# Reshaping a nanobody against a UPF0102 protein

A tryptophan sits at one edge of this binding site, on a strand beside a helix that mixes charged and oily side chains. The target is the UPF0102 protein KJ859_02245 from the Patescibacteria group, possibly just one domain of it, and the binder is a nanobody.

Target sequence: MPNSKEIGEIGEEIARRYLEEKGYKILTKNFFKTANGLKIGEIDIVAQKQGVIIFFEVKTLSNGTRFAPESKINFQKQGKISKIAQIWLDENSVPQESLWQIDALAIVLDFCSRKARISHFQNI

Starting nanobody: QVQLQESGGGLVQAGGSLRLSCAASGSSISSYYVGWYRQAPGKQREFVAISGRVQPRYAGSVKGRFTISRDNAKNTVYLQMNSLEPEDTAVYYCNVFTRSSEYWGQGTQVTVSA

Predicted starting complex, target first:
């Protein structure tokens, strides 16, 4: 059984493939901010579709949890994601009027069947 | 390297307005992103507003009532707070940041009475 770090890495790769299959162009993965040499925040995937830049938080659970994956989405985290997104937009010289949003992907992995269930929550 | 000092807090009745200021010293903040956070007693510090080059973003609870702005010539960040409610009572903190650095003020108390 993979550990929690490995589960997250598997989920992020599944998310990348899902988004590409849905027509998203992947721009950046694992964009993070540090302070005093420590990572203090991260956006898992930055993608673009139809001229809109989307910042993704990816949450992955293994099969066997009784809770829906979306219960892991922390809405109090929006301020941290917005801060990191502003840095990314600036570093990539995105025009002031460009549209962007924050989405979440909730992924449940079933290692026995090797299947994944993906839920996409837009504009959170 | 950057020091921040908030001011403009105080006691105000519900429906009133306050303008918070955050004076920066030590270095220019023109290349920094700016934000406001708040902490009510017994709660975690929460996001209020953030500004940068694209457009500001606000917490849902303050959208339409609060406006973040800055004056780079005065090296100062502002938060205009209108239509205040008792639930807005908190210590408000100014924040400036880059990808590799982050500075916080000491906070200013805002108290909104019914």
């Amino acid at each position: 059984m993979p550990n929690s770090k490995e589960i997250g890495e598997i989920g992020e790769e599944i998310a990348r493939r899902y988004l590409e299959e849905k027509g998203y162009k992947i721009l950046t993965k694992n964009f993070f901010k540090t302070a005093n040499g420590l990572k203090i925040g991260e956006i898992d995937i930055v993608a673009q579709k139809q001229g809109v830049i989307i910042f993704f938080e990816v949450k992955t659970l293994s099969n066997g949890t009784r809770f829906a994956p979306e219960s892991k989405i922390n809405f109090q985290k929006q301020g941290k994601i917005s801060k990191i997104a502003q840095i990314w937009l600036d570093e990539n010289s995105v025009p002031q009027e460009s549209l962007w949003q924050i989405d979440a992907l909730a992924i449940v992995l079933d290692f026995c069947s090797r299947k994944a269930r993906i839920s996409h929550f837009q504009n959170i | 390297q950057v020091q921040l000092q908030e001011s403009g807090g105080g006691l105000v009745q519900a429906g009133g307005s306050l303008r918070l200021s955050c004076a920066a010293s030590g270095s220019s903040i023109s290349s920094y992103y700016v934000g406001w956070y708040r902490q009510a007693p017994g709660k975690q510090r929460e996001f209020v507003a953030i500004s940068g080059r694209v457009q500001p973003r606000y917490a849902g609870s303050v959208k339409g009532r609060f406006t973040i702005s800055r004056d780079n010539a005065k090296n100062t960040v502002y938060l205009q707070m209108n239509s205040l409610e008792p639930e807005d009572t908190a210590v408000y903190y100014c924040n400036v940041f880059t990808r590799s650095s982050e500075y916080w003020g000491q906070g200013t108390q805002v108290t909104v009475s019914a």

Every binding outcome here, like every structure, was computed rather than measured. Numbering runs sequentially along each chain, with no antibody scheme.

Initially, the nanobody's CDR2 loop reached that tryptophan, W100, while CDR1 met the target helix near D90 and CDR3 engaged target lysines K33 and K83. Each mutant was built on the template, meaning the best design so far.

## F97L

Changing F to L at position 97 in CDR3 decreased predicted affinity. The phenylalanine had rested against target K33, K83 and I87. Leucine may be too small to fill that space, though the mutant could not be placed reliably.

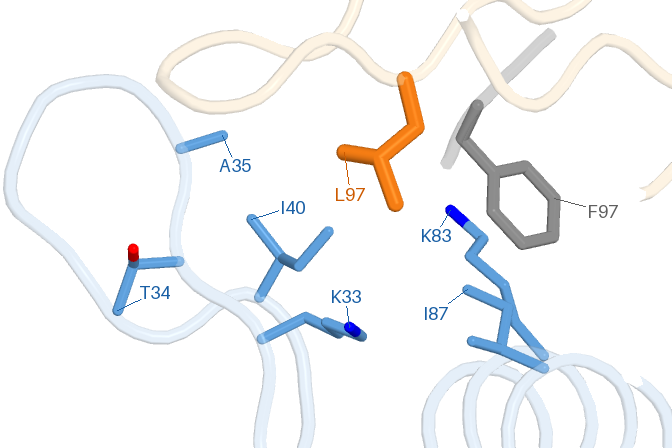
F97L near target K33, K83 and I87, with the old side chain gray, the new one orange and target residues blue. Throughout, dashed lines are the polar contacts of just the one model drawn; the description keeps to bonds found in a majority of the models.

## Y33L, R53G, V54S and N95G

Y to L at position 33, R to G at 53, V to S at 54 and N to G at 95 were together predicted to weaken binding greatly. Binder Y33 and R53 had bonded to target D90, V54 had touched target L89, and N95 had hydrogen-bonded to target K83. With all three loops altered and no dependable pose, the cause stayed unresolved.

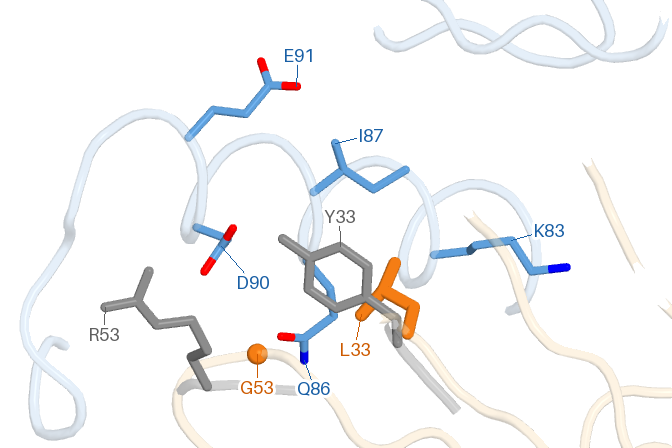
Y33L and R53G laid onto the template's pose near target Q86, I87 and D90.

## T98L and R99S

With T to L at position 98 and R to S at 99, the modelled interaction got much weaker. The CDR3 arginine had lain against target F31 and I87 and formed a salt bridge with E91. Serine lacks that reach and charge, a plausible cost, although no trustworthy pose emerged.

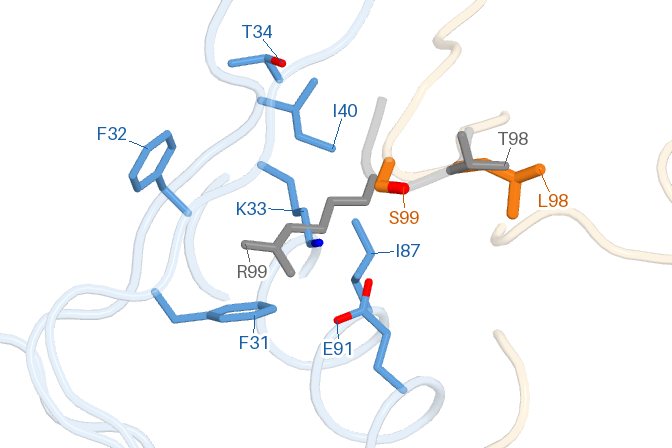
T98L and R99S near target F31, K33 and E91.

## F97E and R99T

Pairing F to E at position 97 with R to T at 99 sharply decreased predicted affinity. The mutant's placement was uncertain, but CDR3 had given up both a ring and an arginine that covered target I87, probably leaving a poorer match for that nonpolar patch.

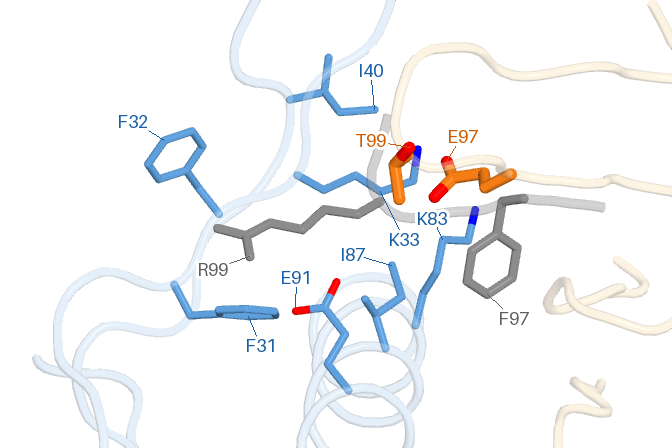
F97E and R99T superimposed on the template's pose near target K83, I87 and E91.

## Y33S and S101G

Y to S at position 33 plus S to G at 101 was predicted to weaken binding severely. The CDR1 tyrosine had covered target Q86, I87 and D90, while the backbone of binder S101 bonded to target K33. Lost packing or a floppier CDR3 could be responsible; no reliable structure settled it.

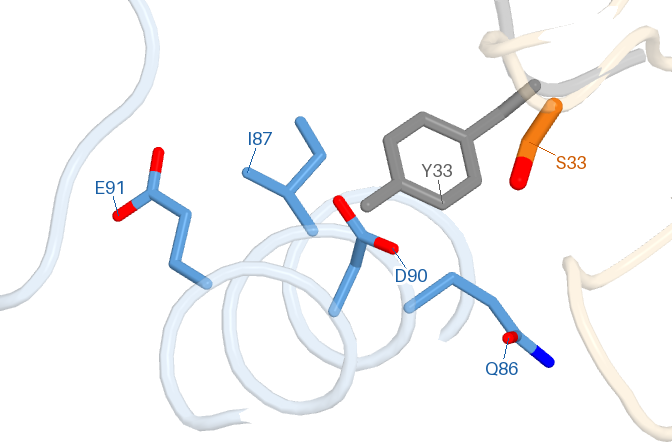
Y33S laid onto the template's pose beside target Q86, I87 and D90.

## Y33N, V54I, S100A and S101H

This mutant combined Y to N at position 33, V to I at 54, S to A at 100 and S to H at 101, and predicted affinity fell steeply. A small polar residue again replaced the ring beside target I87, but the accompanying changes and an uncertain pose prevented assigning blame.

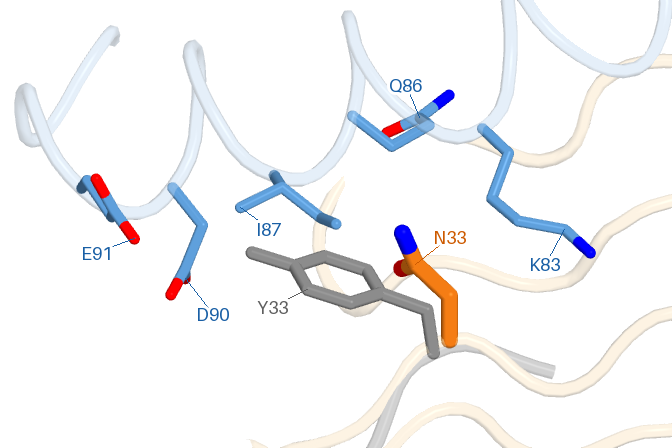
Y33N overlaid on the template's pose near target Q86, I87 and D90.

## R57S

Changing R to S at position 57 in CDR2 greatly increased predicted affinity. Serine kept the hydrogen bond to target S82 and gave up arginine's packing against W100. Elsewhere, binder I50 reached target G79, and binder R53 gained hydrogen bonds to the target backbone at L89 and V94. Removing bulk may have let the loop settle more snugly. This became the template.

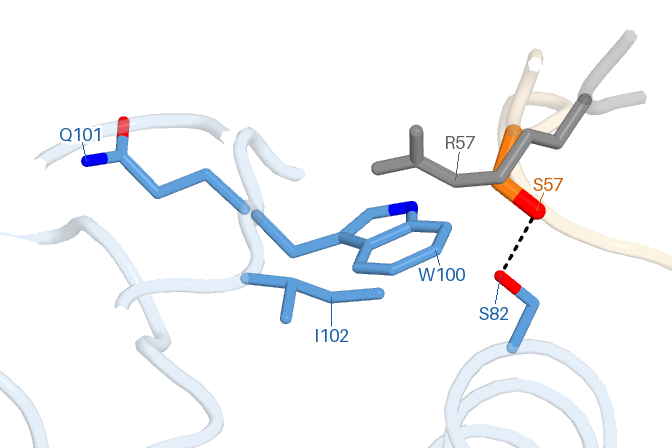
R57S beside target S82 and W100.

## I29L and Q55R

I to L at position 29 with Q to R at 55 was predicted to strengthen binding. Position 29 in CDR1 made no lasting contact either way. In CDR2, the new arginine kept a backbone hydrogen bond to target Q86, bonded to the backbone of target W100 and added packing against that residue. Arginine often pairs well with tryptophan, making it the likelier contributor. Both changes were carried forward.

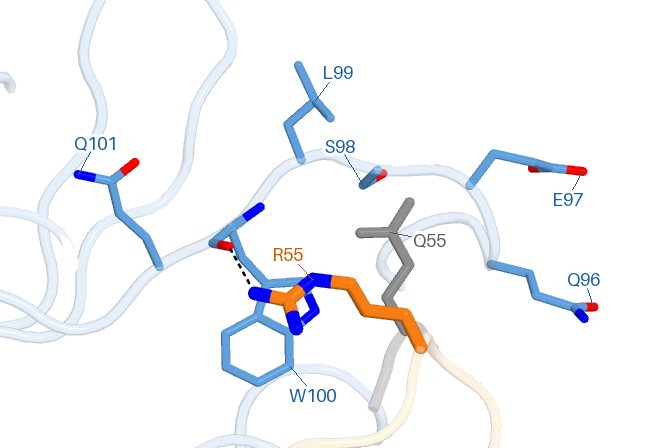
Q55R near target Q96, W100 and Q101.

## I50L, V54I, F97W and T98D

After I to L at position 50, V to I at 54, F to W at 97 and T to D at 98, the modelled interaction became far weaker. Binder I50, V54 and F97 had all fitted against the target helix. Their replacements stayed hydrophobic, so shape or the added charge at 98 may have mattered, but no convincing pose was found.

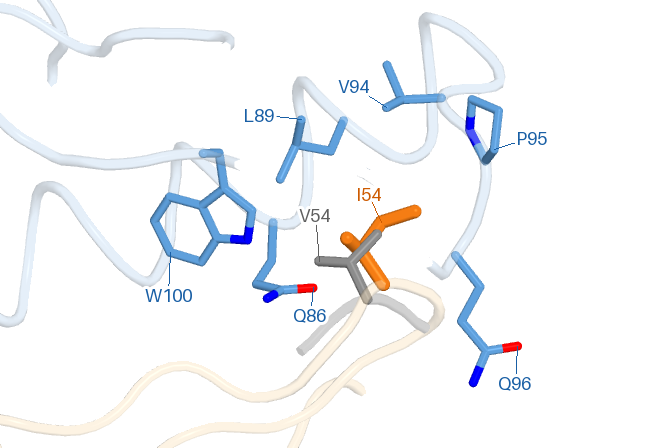
V54I near target L89 and W100.

## Y33N, R53H, V54H and N95W

Y to N at position 33, R to H at 53, V to H at 54 and N to W at 95 brought a large decrease in predicted affinity. Binder N33 still bonded to target D90 but no longer covered Q86 and I87. Binder H53 lost the salt bridge to D90, and W95 traded a hydrogen bond to target K83 for packing. New contacts from binder H54 to target V94 and Q96 apparently could not compensate.

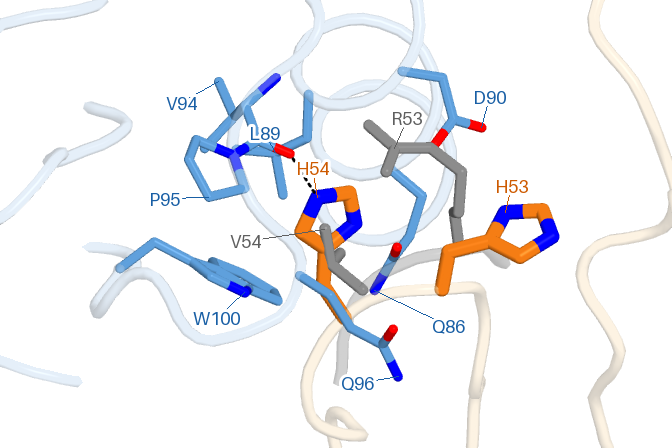
R53H and V54H near target L89, D90 and Q96.

## Y33V, V34F, F97Y and T98S

With Y to V at position 33, V to F at 34, F to Y at 97 and T to S at 98, the modelled interaction got stronger. Binder Y97 left target K83, kept I87, spread over K33, A35 and I40, and hydrogen-bonded to the backbone of T34.

Binder V33 preserved packing on target Q86 and I87, while binder S31 took over the hydrogen bond to D90. Positions 34 and 98 made no persistent contact. The broader CDR3 footprint may explain the gain, though no change was isolated. All four entered the template.

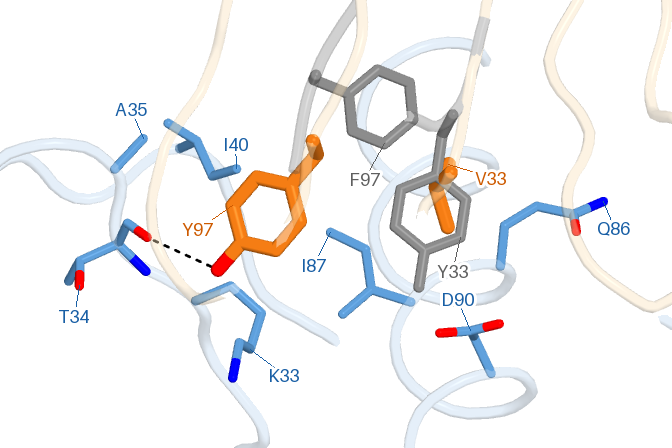
F97Y and Y33V with target T34, I40, Q86 and I87.

## Y97H

On its own, Y to H at position 97 was predicted to weaken binding substantially. Histidine retained target I40 and I87 but lost K33, A35 and the bond to T34, and binder S31 released target D90. The smaller, more polar ring seemed unable to span the same surface.

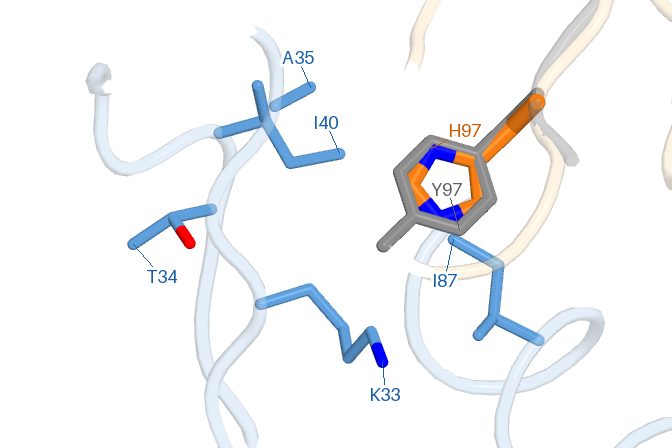
Y97H near target T34, I40 and I87.

## R53P and V54D

R to P at position 53 and V to D at 54 sent predicted affinity sharply down. The arginine had stretched along target L89, D90, S93 and V94, and the valine had nestled against L89 and W100. No firm pose emerged, but proline could distort CDR2, and aspartate is poorly suited to an oily patch.

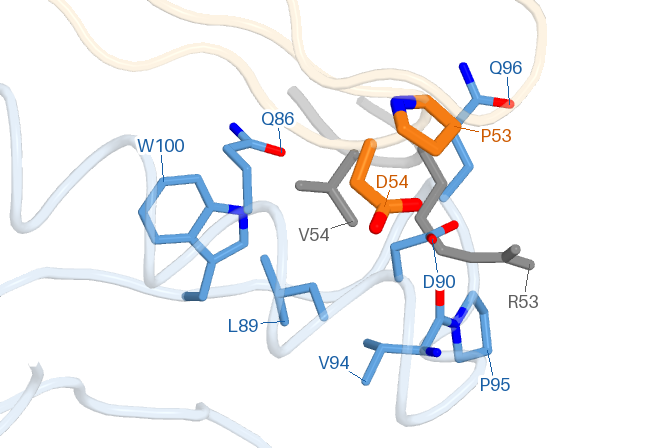
R53P and V54D near target L89, D90 and W100.

## V54S and R55E

Combining V to S at position 54 with R to E at 55 left the modelled interaction much weaker. Serine only grazed target L89 and W100. Glutamate kept the backbone bond to target Q86 but lost its hold on W100, suggesting that covering the tryptophan matters.

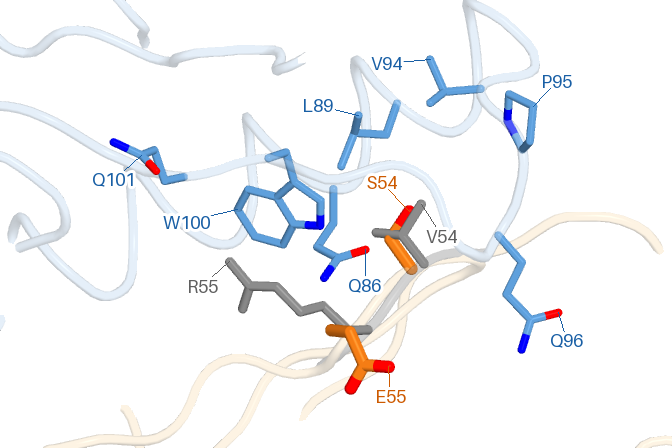
V54S and R55E beside target Q86, L89 and W100.

## R53N and R55I

R to N at position 53 together with R to I at 55 greatly decreased predicted affinity. These CDR2 arginines had bonded to the target backbone at V94 and W100. Shorter side chains probably could not reach as far, although the mutant's position was unresolved.

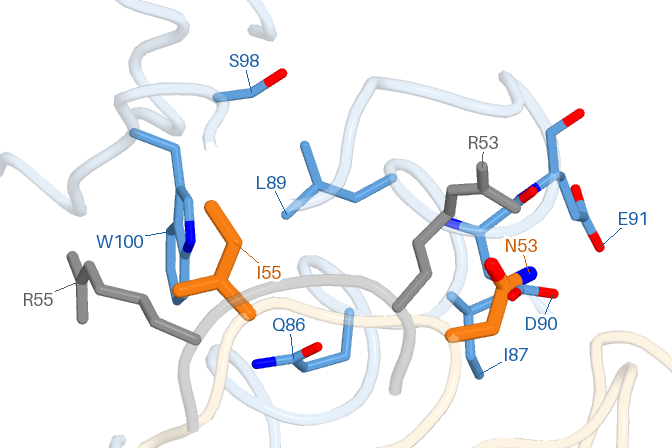
R53N and R55I laid onto the template's pose near target D90 and W100.

## E102I

The single change of E to I at position 102 was predicted to weaken binding drastically. This CDR3 glutamate had formed a salt bridge with target K83, which isoleucine cannot do. That lost pairing is the likeliest explanation, though there was no reliable pose to inspect.

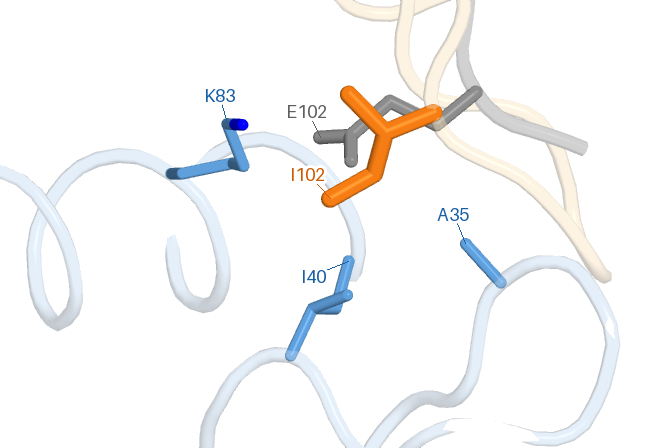
E102I overlaid on the template's pose near target I40 and K83.

## R53K, S57N, Y97F and S98G

With R to K at position 53, S to N at 57, Y to F at 97 and S to G at 98, predicted affinity dropped a long way. Lysine formed a salt bridge with target D90 but lost L89, S93 and V94. Phenylalanine kept tyrosine's packing without its bond to target T34. These losses may have outweighed binder N57's new contacts with target S82, Q86 and W100.

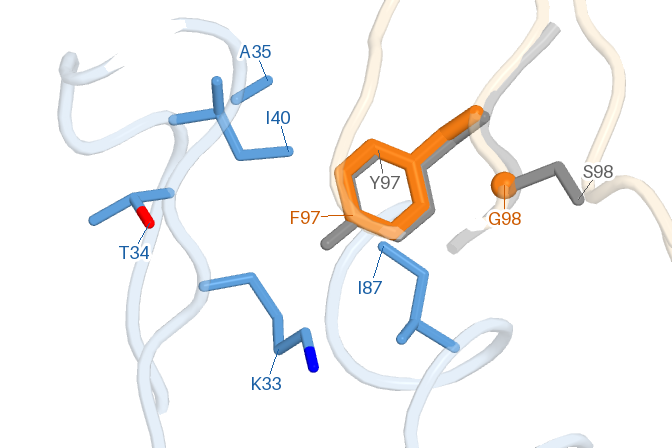
Y97F and S98G near target K33, T34 and I40.

## V33T, R53K, S101R and E102H

V to T at position 33, R to K at 53, S to R at 101 and E to H at 102 made the modelled interaction far weaker. The pose was uncertain, but the acidic partner of target K83 was gone again, as was the arginine that reached target V94. Either could have contributed.

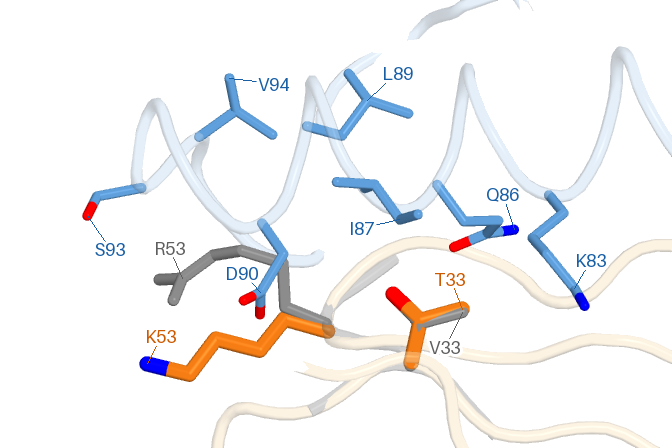
R53K and V33T superimposed on the template's pose near target I87, D90 and V94.

## What this target wants from a binder

The best design carried L29, V33, F34, R55, S57, Y97 and S98. Its interface was confidently modelled, and its predicted affinity was far above the starting nanobody's.

Final sequence: QVQLQESGGGLVQAGGSLRLSCAASGSSLSSYVFGWYRQAPGKQREFVAISGRVRPSYAGSVKGRFTISRDNAKNTVYLQMNSLEPEDTAVYYCNVYSRSSEYWGQGTQVTVSA

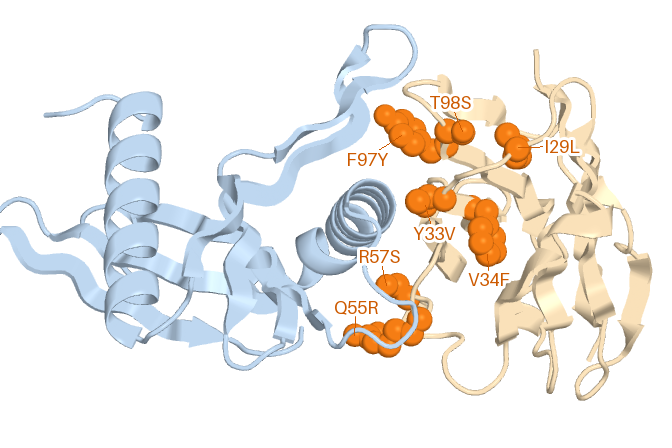
The final complex, with the target pale blue, the binder pale orange and changed side chains as orange spheres.

In CDR2, the predictions favor arginine at 53 along target L89 to V94, a compact hydrophobic valine at 54, and arginine at 55 against target W100, though these were only changed in combinations. Single changes more directly support a small serine at 57, a large aromatic at 97 and an acidic residue at 102 facing target K83. Tyrosine appears especially suited to 97 because it also bonds to the target backbone. At 33, valine sufficed to cover target Q86 and I87 when binder S31 bonded to D90.

The same predictions argue against shrinking the ring at 97, removing the charge at 102, restoring a bulky arginine at 57, or placing acidic side chains at 54 and 55 beside the target's tryptophan.